Interviewer: How does a small protein grip a surface that mixes tyrosine rings, polar groups and charges? The target is a Rap1a immunity protein domain-containing protein from Hyphomicrobiales.

Target sequence: MPHLPRLSSGRSQALGLALSLLAGTQANAQSAGDVLDKMTPEQSTSYINGVVEGLAYARWLQDKPDRTGMACIYDWNYGDDAKANSRRLIAWLERHPDKPVGALVHTLIKKDCGA

Starting minibinder: SFSDEEIEKLLGKEGFDNAAVMPIGNRFALRVNVLEKDVKEKIEKLKKIKEKGLDFRVFPLLPINIDGKTYQPYVIVAKKDKFDELIKLLASSS

Predicted structure:
């Protein structure tokens, strides 16, 4: 298993996402509106970073041993354009308050990093 | 100059557990787990390192549970030419 991204060791990020989906009927997936309106900035930042980490790991599982896609997603969230990408994401969330954050983040990452 | 195994061992001794490194262009991302009870101490250490003029960013992730303990993960991002200095300062006991 690659050392990056580090998903939870005691509970994998994939398991955490699966438990969210299993425990979540419609209302348990975090909507963009919930993230923007019902979370503190610290909570929303941590949640969004967790979503991005999950997408990066899923991309690694798809592409392994090729790290290029995973690295692009890491660069998207943490690199030179991170602030600009965060602003684009927030605007995207504001336009789609009823959509799950994971789908909205994936759309922007897919545009910039493919697959 | 540090291997992945050296980084994990050095940082683990100072409470930055499970350290893992990803190169991202001219930067590195360093993922670490900090015990929840130690978060204030470790954040203070990171602030002191920044006060020495080292440029890096710290990104929180969601808390995780490992073997009944709660950890706060962080991703620390620095330019690759500053990375060895960052590791040395994180690994120092002060």
């Amino acid at each position: 298993m690659p050392h990056l991204p580090r998903l939870s060791s005691g509970r994998s990020q994939a398991l955490g996402l699966a438990l969210s989906l299993l425990a979540g009927t419609q209302a348990n997936a975090q909507s963009a509106g919930d993230v923007l309106d019902k979370m503190t900035p610290e909570q929303s930042t941590s949640y969004i970073n967790g979503v991005v980490e999950g997408l990066a790991y899923a991309r690694w599982l798809q592409d392994k041993p090729d790290r290029t896609g995973m690295a692009c997603i890491y660069d998207w969230n943490y690199g030179d354009d991170a602030k600009a990408n965060s602003r684009r994401l927030i605007a995207w969330l504001e336009r789609h308050p009823d959509k799950p954050v994971g789908a909205l983040v994936h759309t922007l990452i897919k545009k910039d990093c493919g697959a | 100059s540090f291997s992945d195994e050296e980084i994990e061992k050095l940082l683990g001794k100072e409470g930055f557990d499970n350290a893992a490194v990803m190169p991202i262009g001219n930067r590195f991302a360093l993922r670490v787990n900090v015990l929840e009870k130690d978060v204030k101490e470790k954040i203070e250490k990171l602030k002191k390192i920044k006060e020495k003029g080292l440029d890096f960013r710290v990104f929180p992730l969601l808390p995780i549970n490992i073997d009944g303990k709660t950890y706060q993960p962080y991703v620390i991002v620095a330019k690759k030419d500053k990375f060895d200095e960052l590791i040395k300062l994180l690994a120092s006991s002060s």

Designer: The binder begins by laying its strands across target M70, Y74 and Y78, with a loop against target S46, Y47, N49 and E53. Every structure and binding change here is a model's prediction, not an observation. Each design alters the parent, the best binder so far.

Interviewer: Should I worry that K40R wrecks binding?

Designer: No, predicted binding stays about the same, so the parent remains. Neither positive side chain, in the binder's second helix, holds a steady target contact.

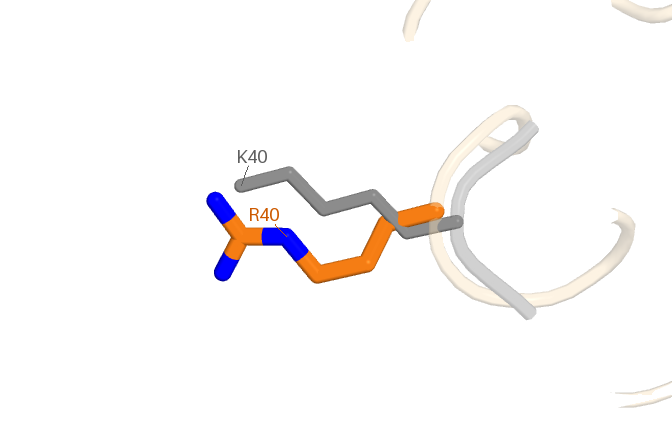
K40R has no target residue nearby; close-ups show old side chains gray, new ones orange and target residues blue. These views use one predicted model apiece and draw its polar contacts as dashes; the text counts only contacts that most of the models share.

Interviewer: Is F59E tighter or looser than the parent?

Designer: Neither, in the prediction, and it isn't kept. On the third strand, glutamate still meets target Y78 and adds a hydrogen bond to target N49, while binder I24 reaches that tyrosine too. These gains may offset the lost ring.

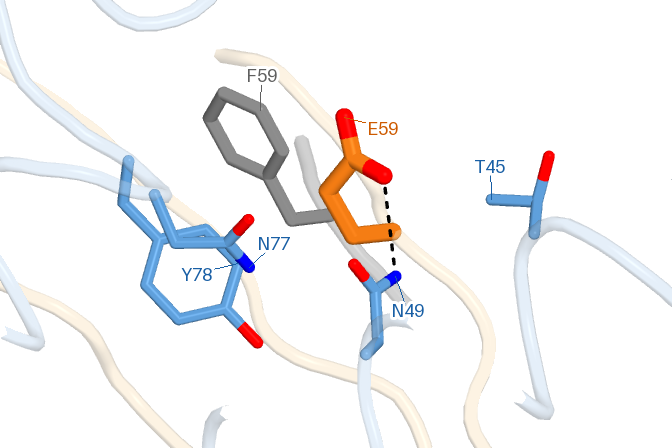
F59E with target T45, N49, N77 and Y78.

Interviewer: Does M22I/L62M damage the interface?

Designer: No, predicted binding improves, making this the parent. Position 22, on the first strand, trades target M70 for Y74, while the loop methionine keeps leucine's contacts with target S46 and Y47. Binder I24 gains target D75 and Y78. Closer packing around the tyrosines may help, but neither replacement can claim the credit alone.

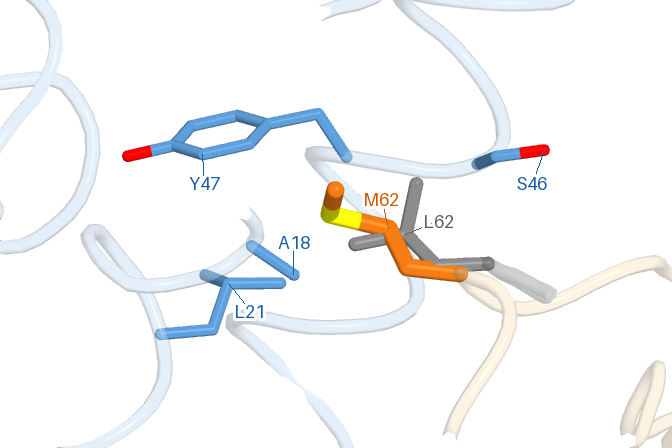
L62M with target A18, L21, S46 and Y47.

Interviewer: Is I22T/R31A cause for concern?

Designer: Yes, predicted binding is far worse, with no reliable pose. In the parent, I22 rests on target Y74, and R31 on the second strand forms a salt bridge with target E53. Threonine is more polar and alanine cannot pair with a charge, so either could be responsible.

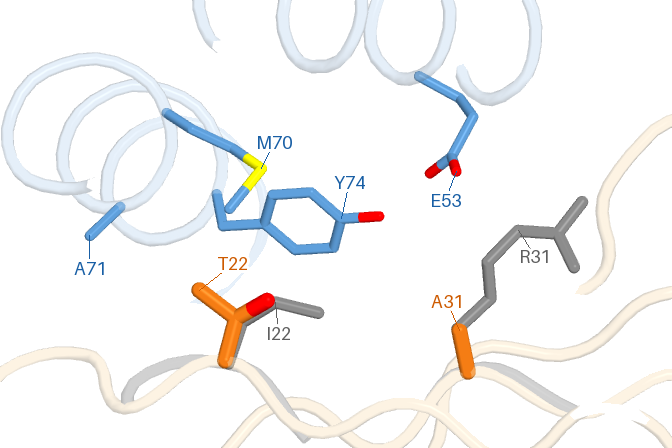
I22T/R31A, overlaid on the earlier pose, with target E53, M70, A71 and Y74.

Interviewer: Which way does I24L/F59E move affinity?

Designer: Sharply down in the model, which cannot place the binder confidently. The parent's I24 spans target Y74, D75 and Y78, and F59 also meets that last ring. F59E was tolerated earlier, when I24 gained that contact, so perhaps changing both removes the compensation.

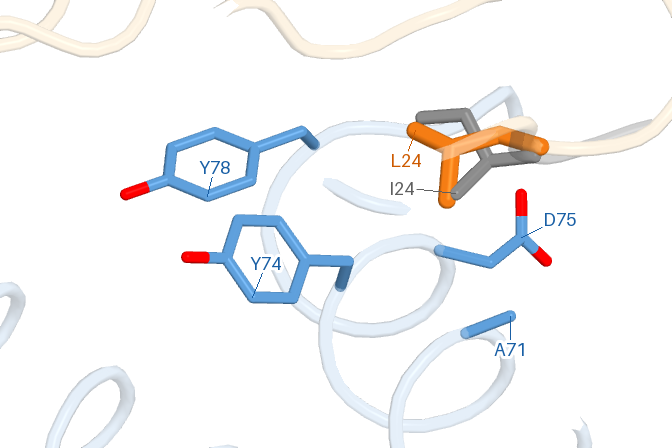
I24L, overlaid on the earlier pose, with target A71, Y74, D75 and Y78.

Interviewer: Would F28Y harm the interface?

Designer: No, predicted binding is far better, and this becomes the parent. The replacement adds a hydroxyl on the second strand, and the pose shifts. Neither ring steadily touches the target, so contacts don't explain the gain.

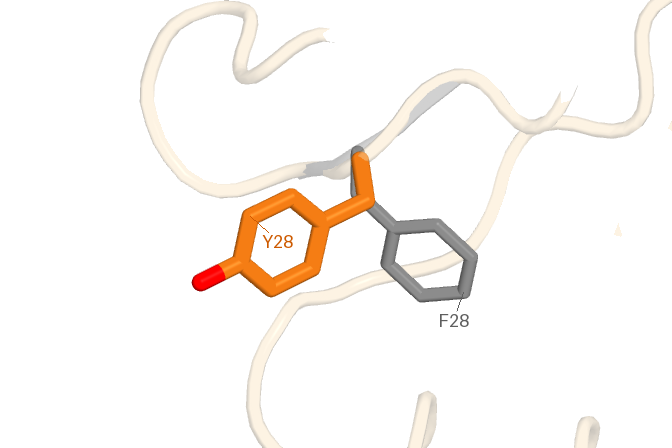
F28Y, with the old binder overlaid on the new pose and no target residue nearby.

Interviewer: Could E8Q ruin binding?

Designer: Yes, the model makes it far worse. A negative charge disappears from the binder's first helix and the pose moves. Neither side chain has a steady target contact here, leaving the cause uncertain.

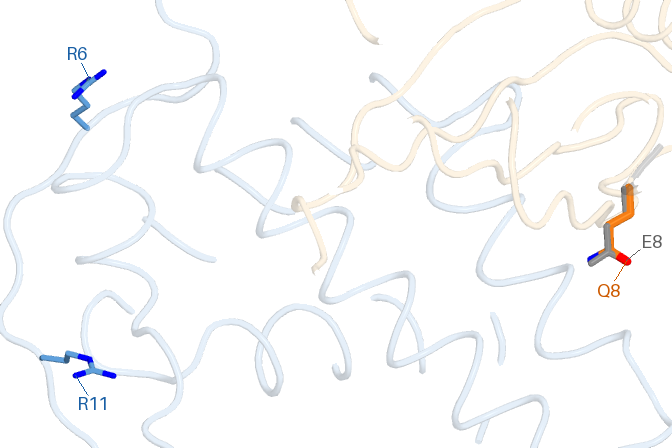
E8Q with target R6 and R11.

Interviewer: Does R31W/I64H bind more tightly or more loosely?

Designer: Much more loosely, by prediction, with no dependable pose. Tryptophan cannot reproduce R31's salt bridge to target E53, and histidine puts a polar ring where I64, on the fourth strand, met target L17. Either could hurt.

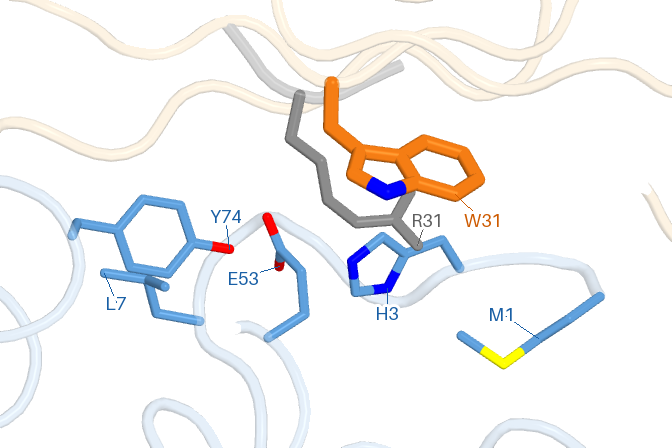
R31W with target M1, H3, L7, E53 and Y74.

Interviewer: Does the interface suffer with R27L/V77L?

Designer: Yes, badly in the prediction, and the pose becomes uncertain. Leucine cannot replace the salt bridge from R27, on the second strand, to target D80. On the fifth strand, enlarging V77 may crowd target Y78.

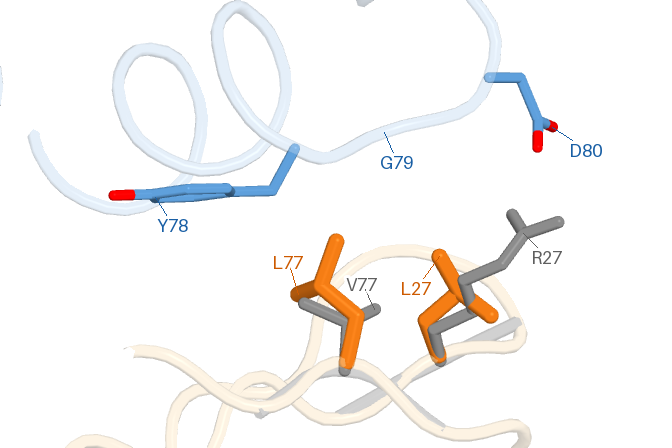
R27L/V77L, overlaid on the earlier pose, with target Y78, G79 and D80.

Interviewer: Should L61I/V75I worry me?

Designer: Yes, binding is predicted to weaken. Loop position 61 still touches target N49 and E53, and strand position 75 still touches target Y74 and Y78. The pose shifts with the partners unchanged, so shape may be the issue.

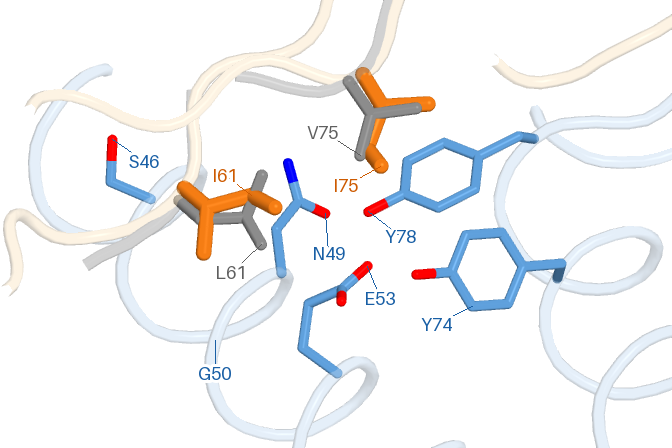
L61I/V75I with target S46, N49, G50, E53, Y74 and Y78.

Interviewer: Is P23F/V75L a tighter or looser binder?

Designer: Far looser, the model says, with no trustworthy pose. The parent's P23 only grazes target R67 and A71, while V75 sits against both tyrosines. Extra bulk at either position, or losing proline's backbone constraint, could disrupt the fit.

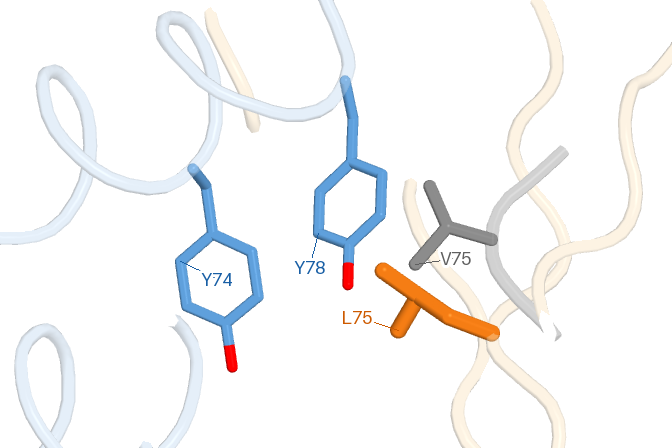
V75L with target Y74 and Y78.

Interviewer: Can you tell me whether D4Y/A29V does damage?

Designer: It does: predicted binding falls steeply, and no convincing pose emerges. Binder D4, in the first helix, has no steady target partner, but A29 on the second strand lies against target Y74. Valine may not fit there, though D4Y could contribute.

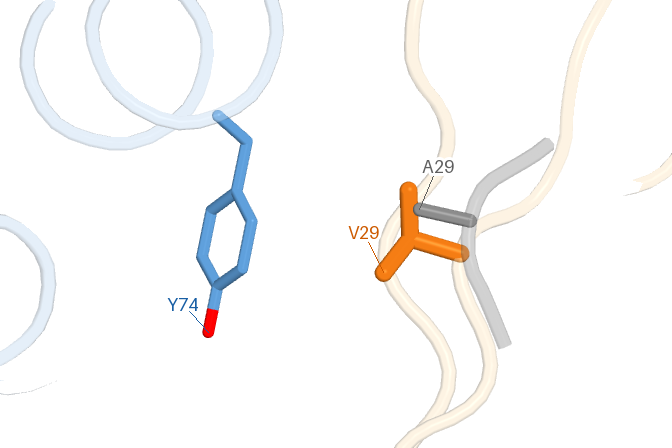
A29V with target Y74.

Interviewer: Might F59I wreck binding?

Designer: Yes, it is predicted to be far worse. Isoleucine still touches target Y78, and binder R57 gains a hydrogen bond to that residue's backbone. But binder P60 loses its backbone hydrogen bond to target N49, R31 its packing on target E53, and V75 its contact with target Y74. Since glutamate was tolerated in an earlier parent, branching near the backbone may matter more than losing the ring.

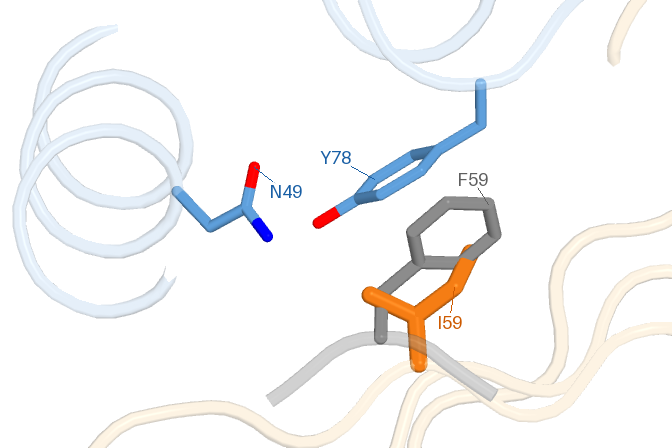
F59I with target N49 and Y78.

Interviewer: How does D4E/D17V compare with the parent?

Designer: It is predicted to be tighter and becomes the new parent. The longer glutamate just brushes target L7, S8 and R67, while loop position 17 has no steady target contact before or after. Binder N18 gains target H3. Engaging the target's N-terminal stretch may help, but the replacements' effects can't be separated.

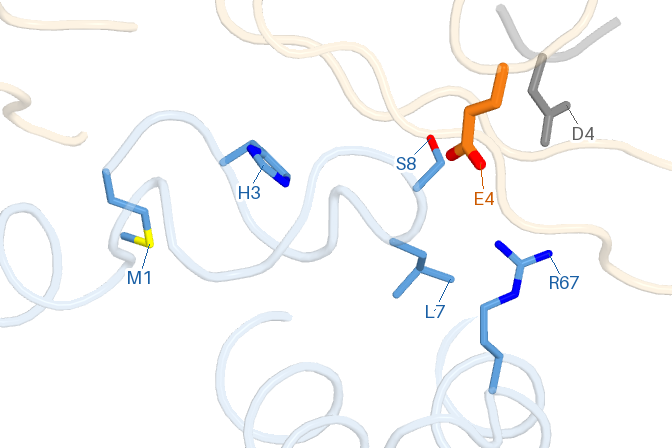
D4E with target M1, H3, L7, S8 and R67.

Interviewer: Does E36F hurt the interface?

Designer: Yes, predicted binding worsens. Neither residue on the binder's second helix steadily contacts the target, but the pose shifts and binder N18 loses target H3. The effect is presumably indirect.

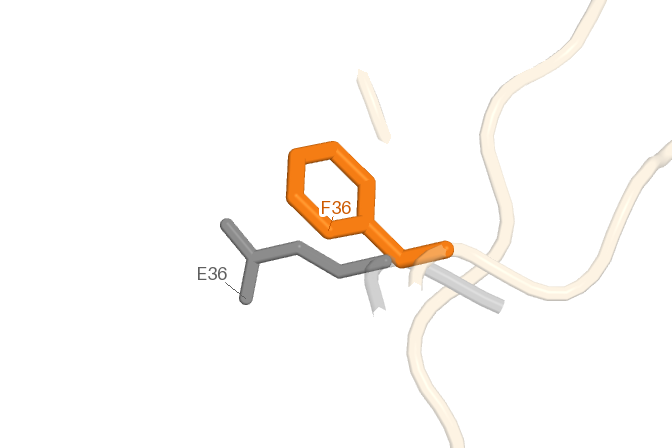
E36F, with no target residue nearby.

Interviewer: Is L54I anything to fear?

Designer: No, modelled binding is about level, so the parent stays. Both hydrophobic side chains occupy a binder loop without steady target contact.

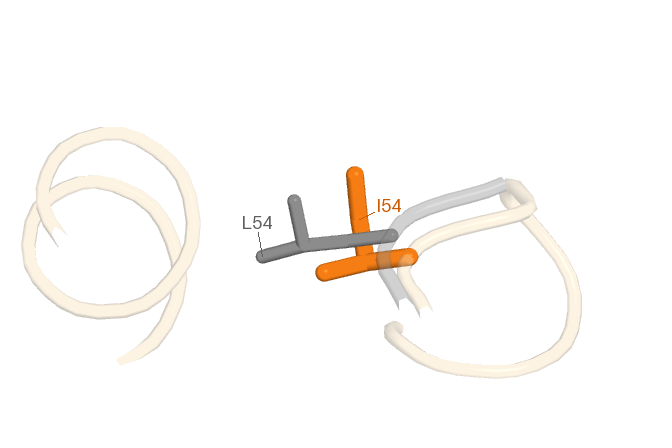
L54I, with no target residue nearby.

Interviewer: Does N33F/T70N tighten or loosen binding?

Designer: It loosens predicted binding greatly. On the second strand, phenylalanine trades N33's hydrogen bond to the backbone of target P2 for contact with target G16. Binder I64 gains target L19, but N18 and R31 lose their packing on target H3 and E53. Binder position 70, on the fifth strand, has no steady target contact either way, yet could share the blame.

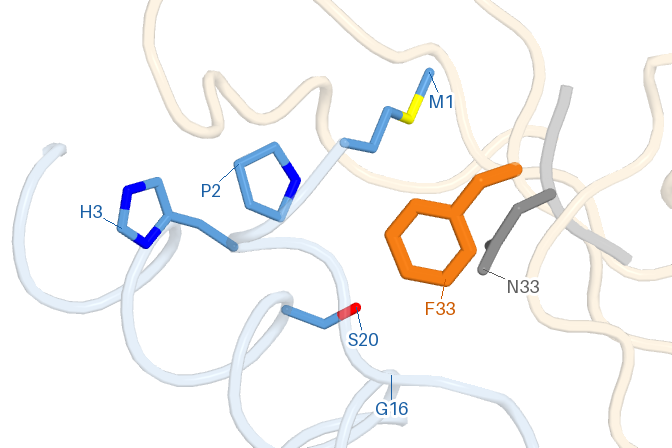
N33F with target M1, P2, H3, G16 and S20.

Interviewer: Would D55E damage the interface?

Designer: No, predicted binding holds, though the parent stays. Neither acid in this binder loop steadily touches the target. The shifted pose loses binder E8's salt bridge to target R6 and N18's contact with target H3, suggesting neither is indispensable.

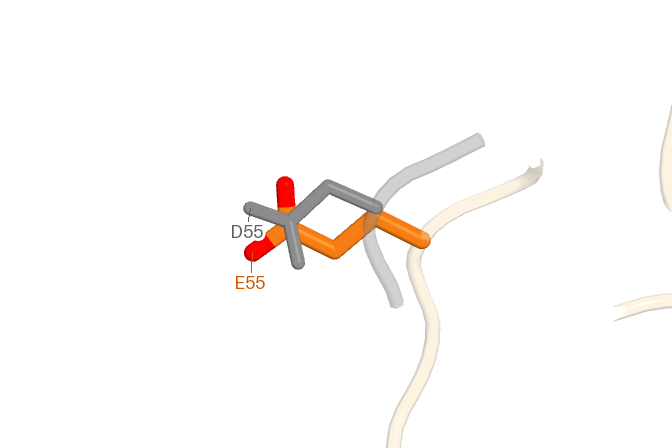
D55E, with no target residue nearby.

Interviewer: Should I be uneasy about E8K/T70N?

Designer: Yes, predicted binding is far worse. In this parent, E8 packs and pairs with target R6; lysine loses both interactions and might be repelled. Binder N18 also loses target H3. Position 70 again lacks steady target contact, but T70N appears in two much weaker designs and never alone, so it remains a suspect.

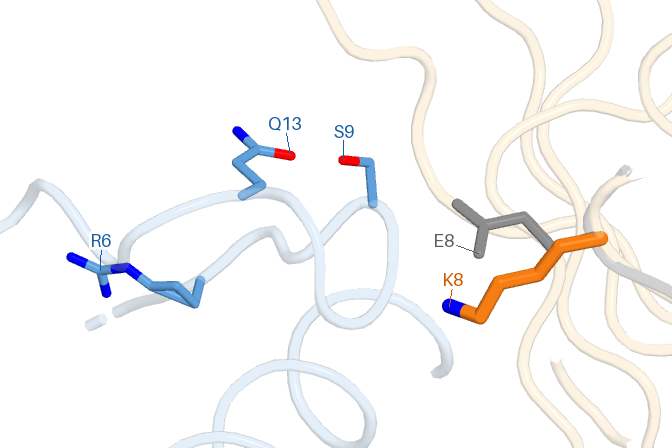
E8K with target R6, S9 and Q13.

Interviewer: Which design comes out best overall?

Designer: The one carrying D4E/D17V/M22I/F28Y/L62M. It is predicted to bind far better than the start, with a confidently modelled interface.

Final sequence: SFSEEEIEKLLGKEGFVNAAVIPIGNRYALRVNVLEKDVKEKIEKLKKIKEKGLDFRVFPLMPINIDGKTYQPYVIVAKKDKFDELIKLLASSS

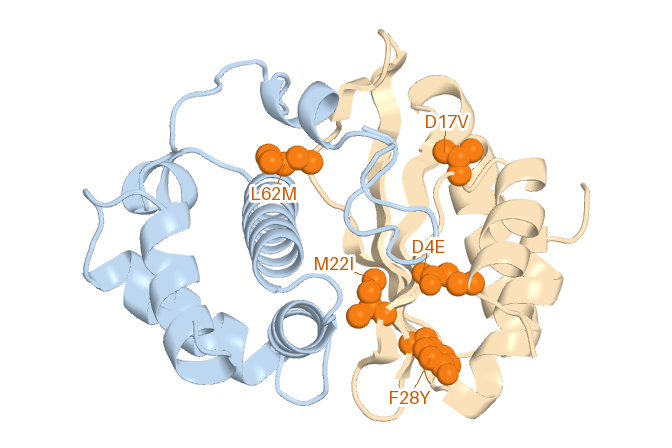
The final complex, with the target pale blue, the binder pale orange and changed side chains as orange spheres.

Interviewer: So what does this target want from a binder?

Designer: The predictions favor a closely fitted hydrophobic face over target Y74 and Y78: binder I22, I24 and F59, with small side chains at A29, V75 and V77. Nearby, binder P60 and M62 make backbone hydrogen bonds to target N49 and S46, while L61 covers target N49 and E53.

They also favor complementary charges, with binder R27, R31 and E8 facing target D80, E53 and R6. Toward the target's N-terminus, binder N33 supplies a hydrogen bond and I64 and I66 supply hydrophobic contact. Tyrosine is preferred at binder position 28, for reasons the contacts don't reveal.

Avoid isoleucine at binder position 59 and glutamine at 8, each costly alone in the predictions. Be wary, too, of enlarging the small residues against the tyrosines or removing either arginine, although that evidence comes from paired replacements.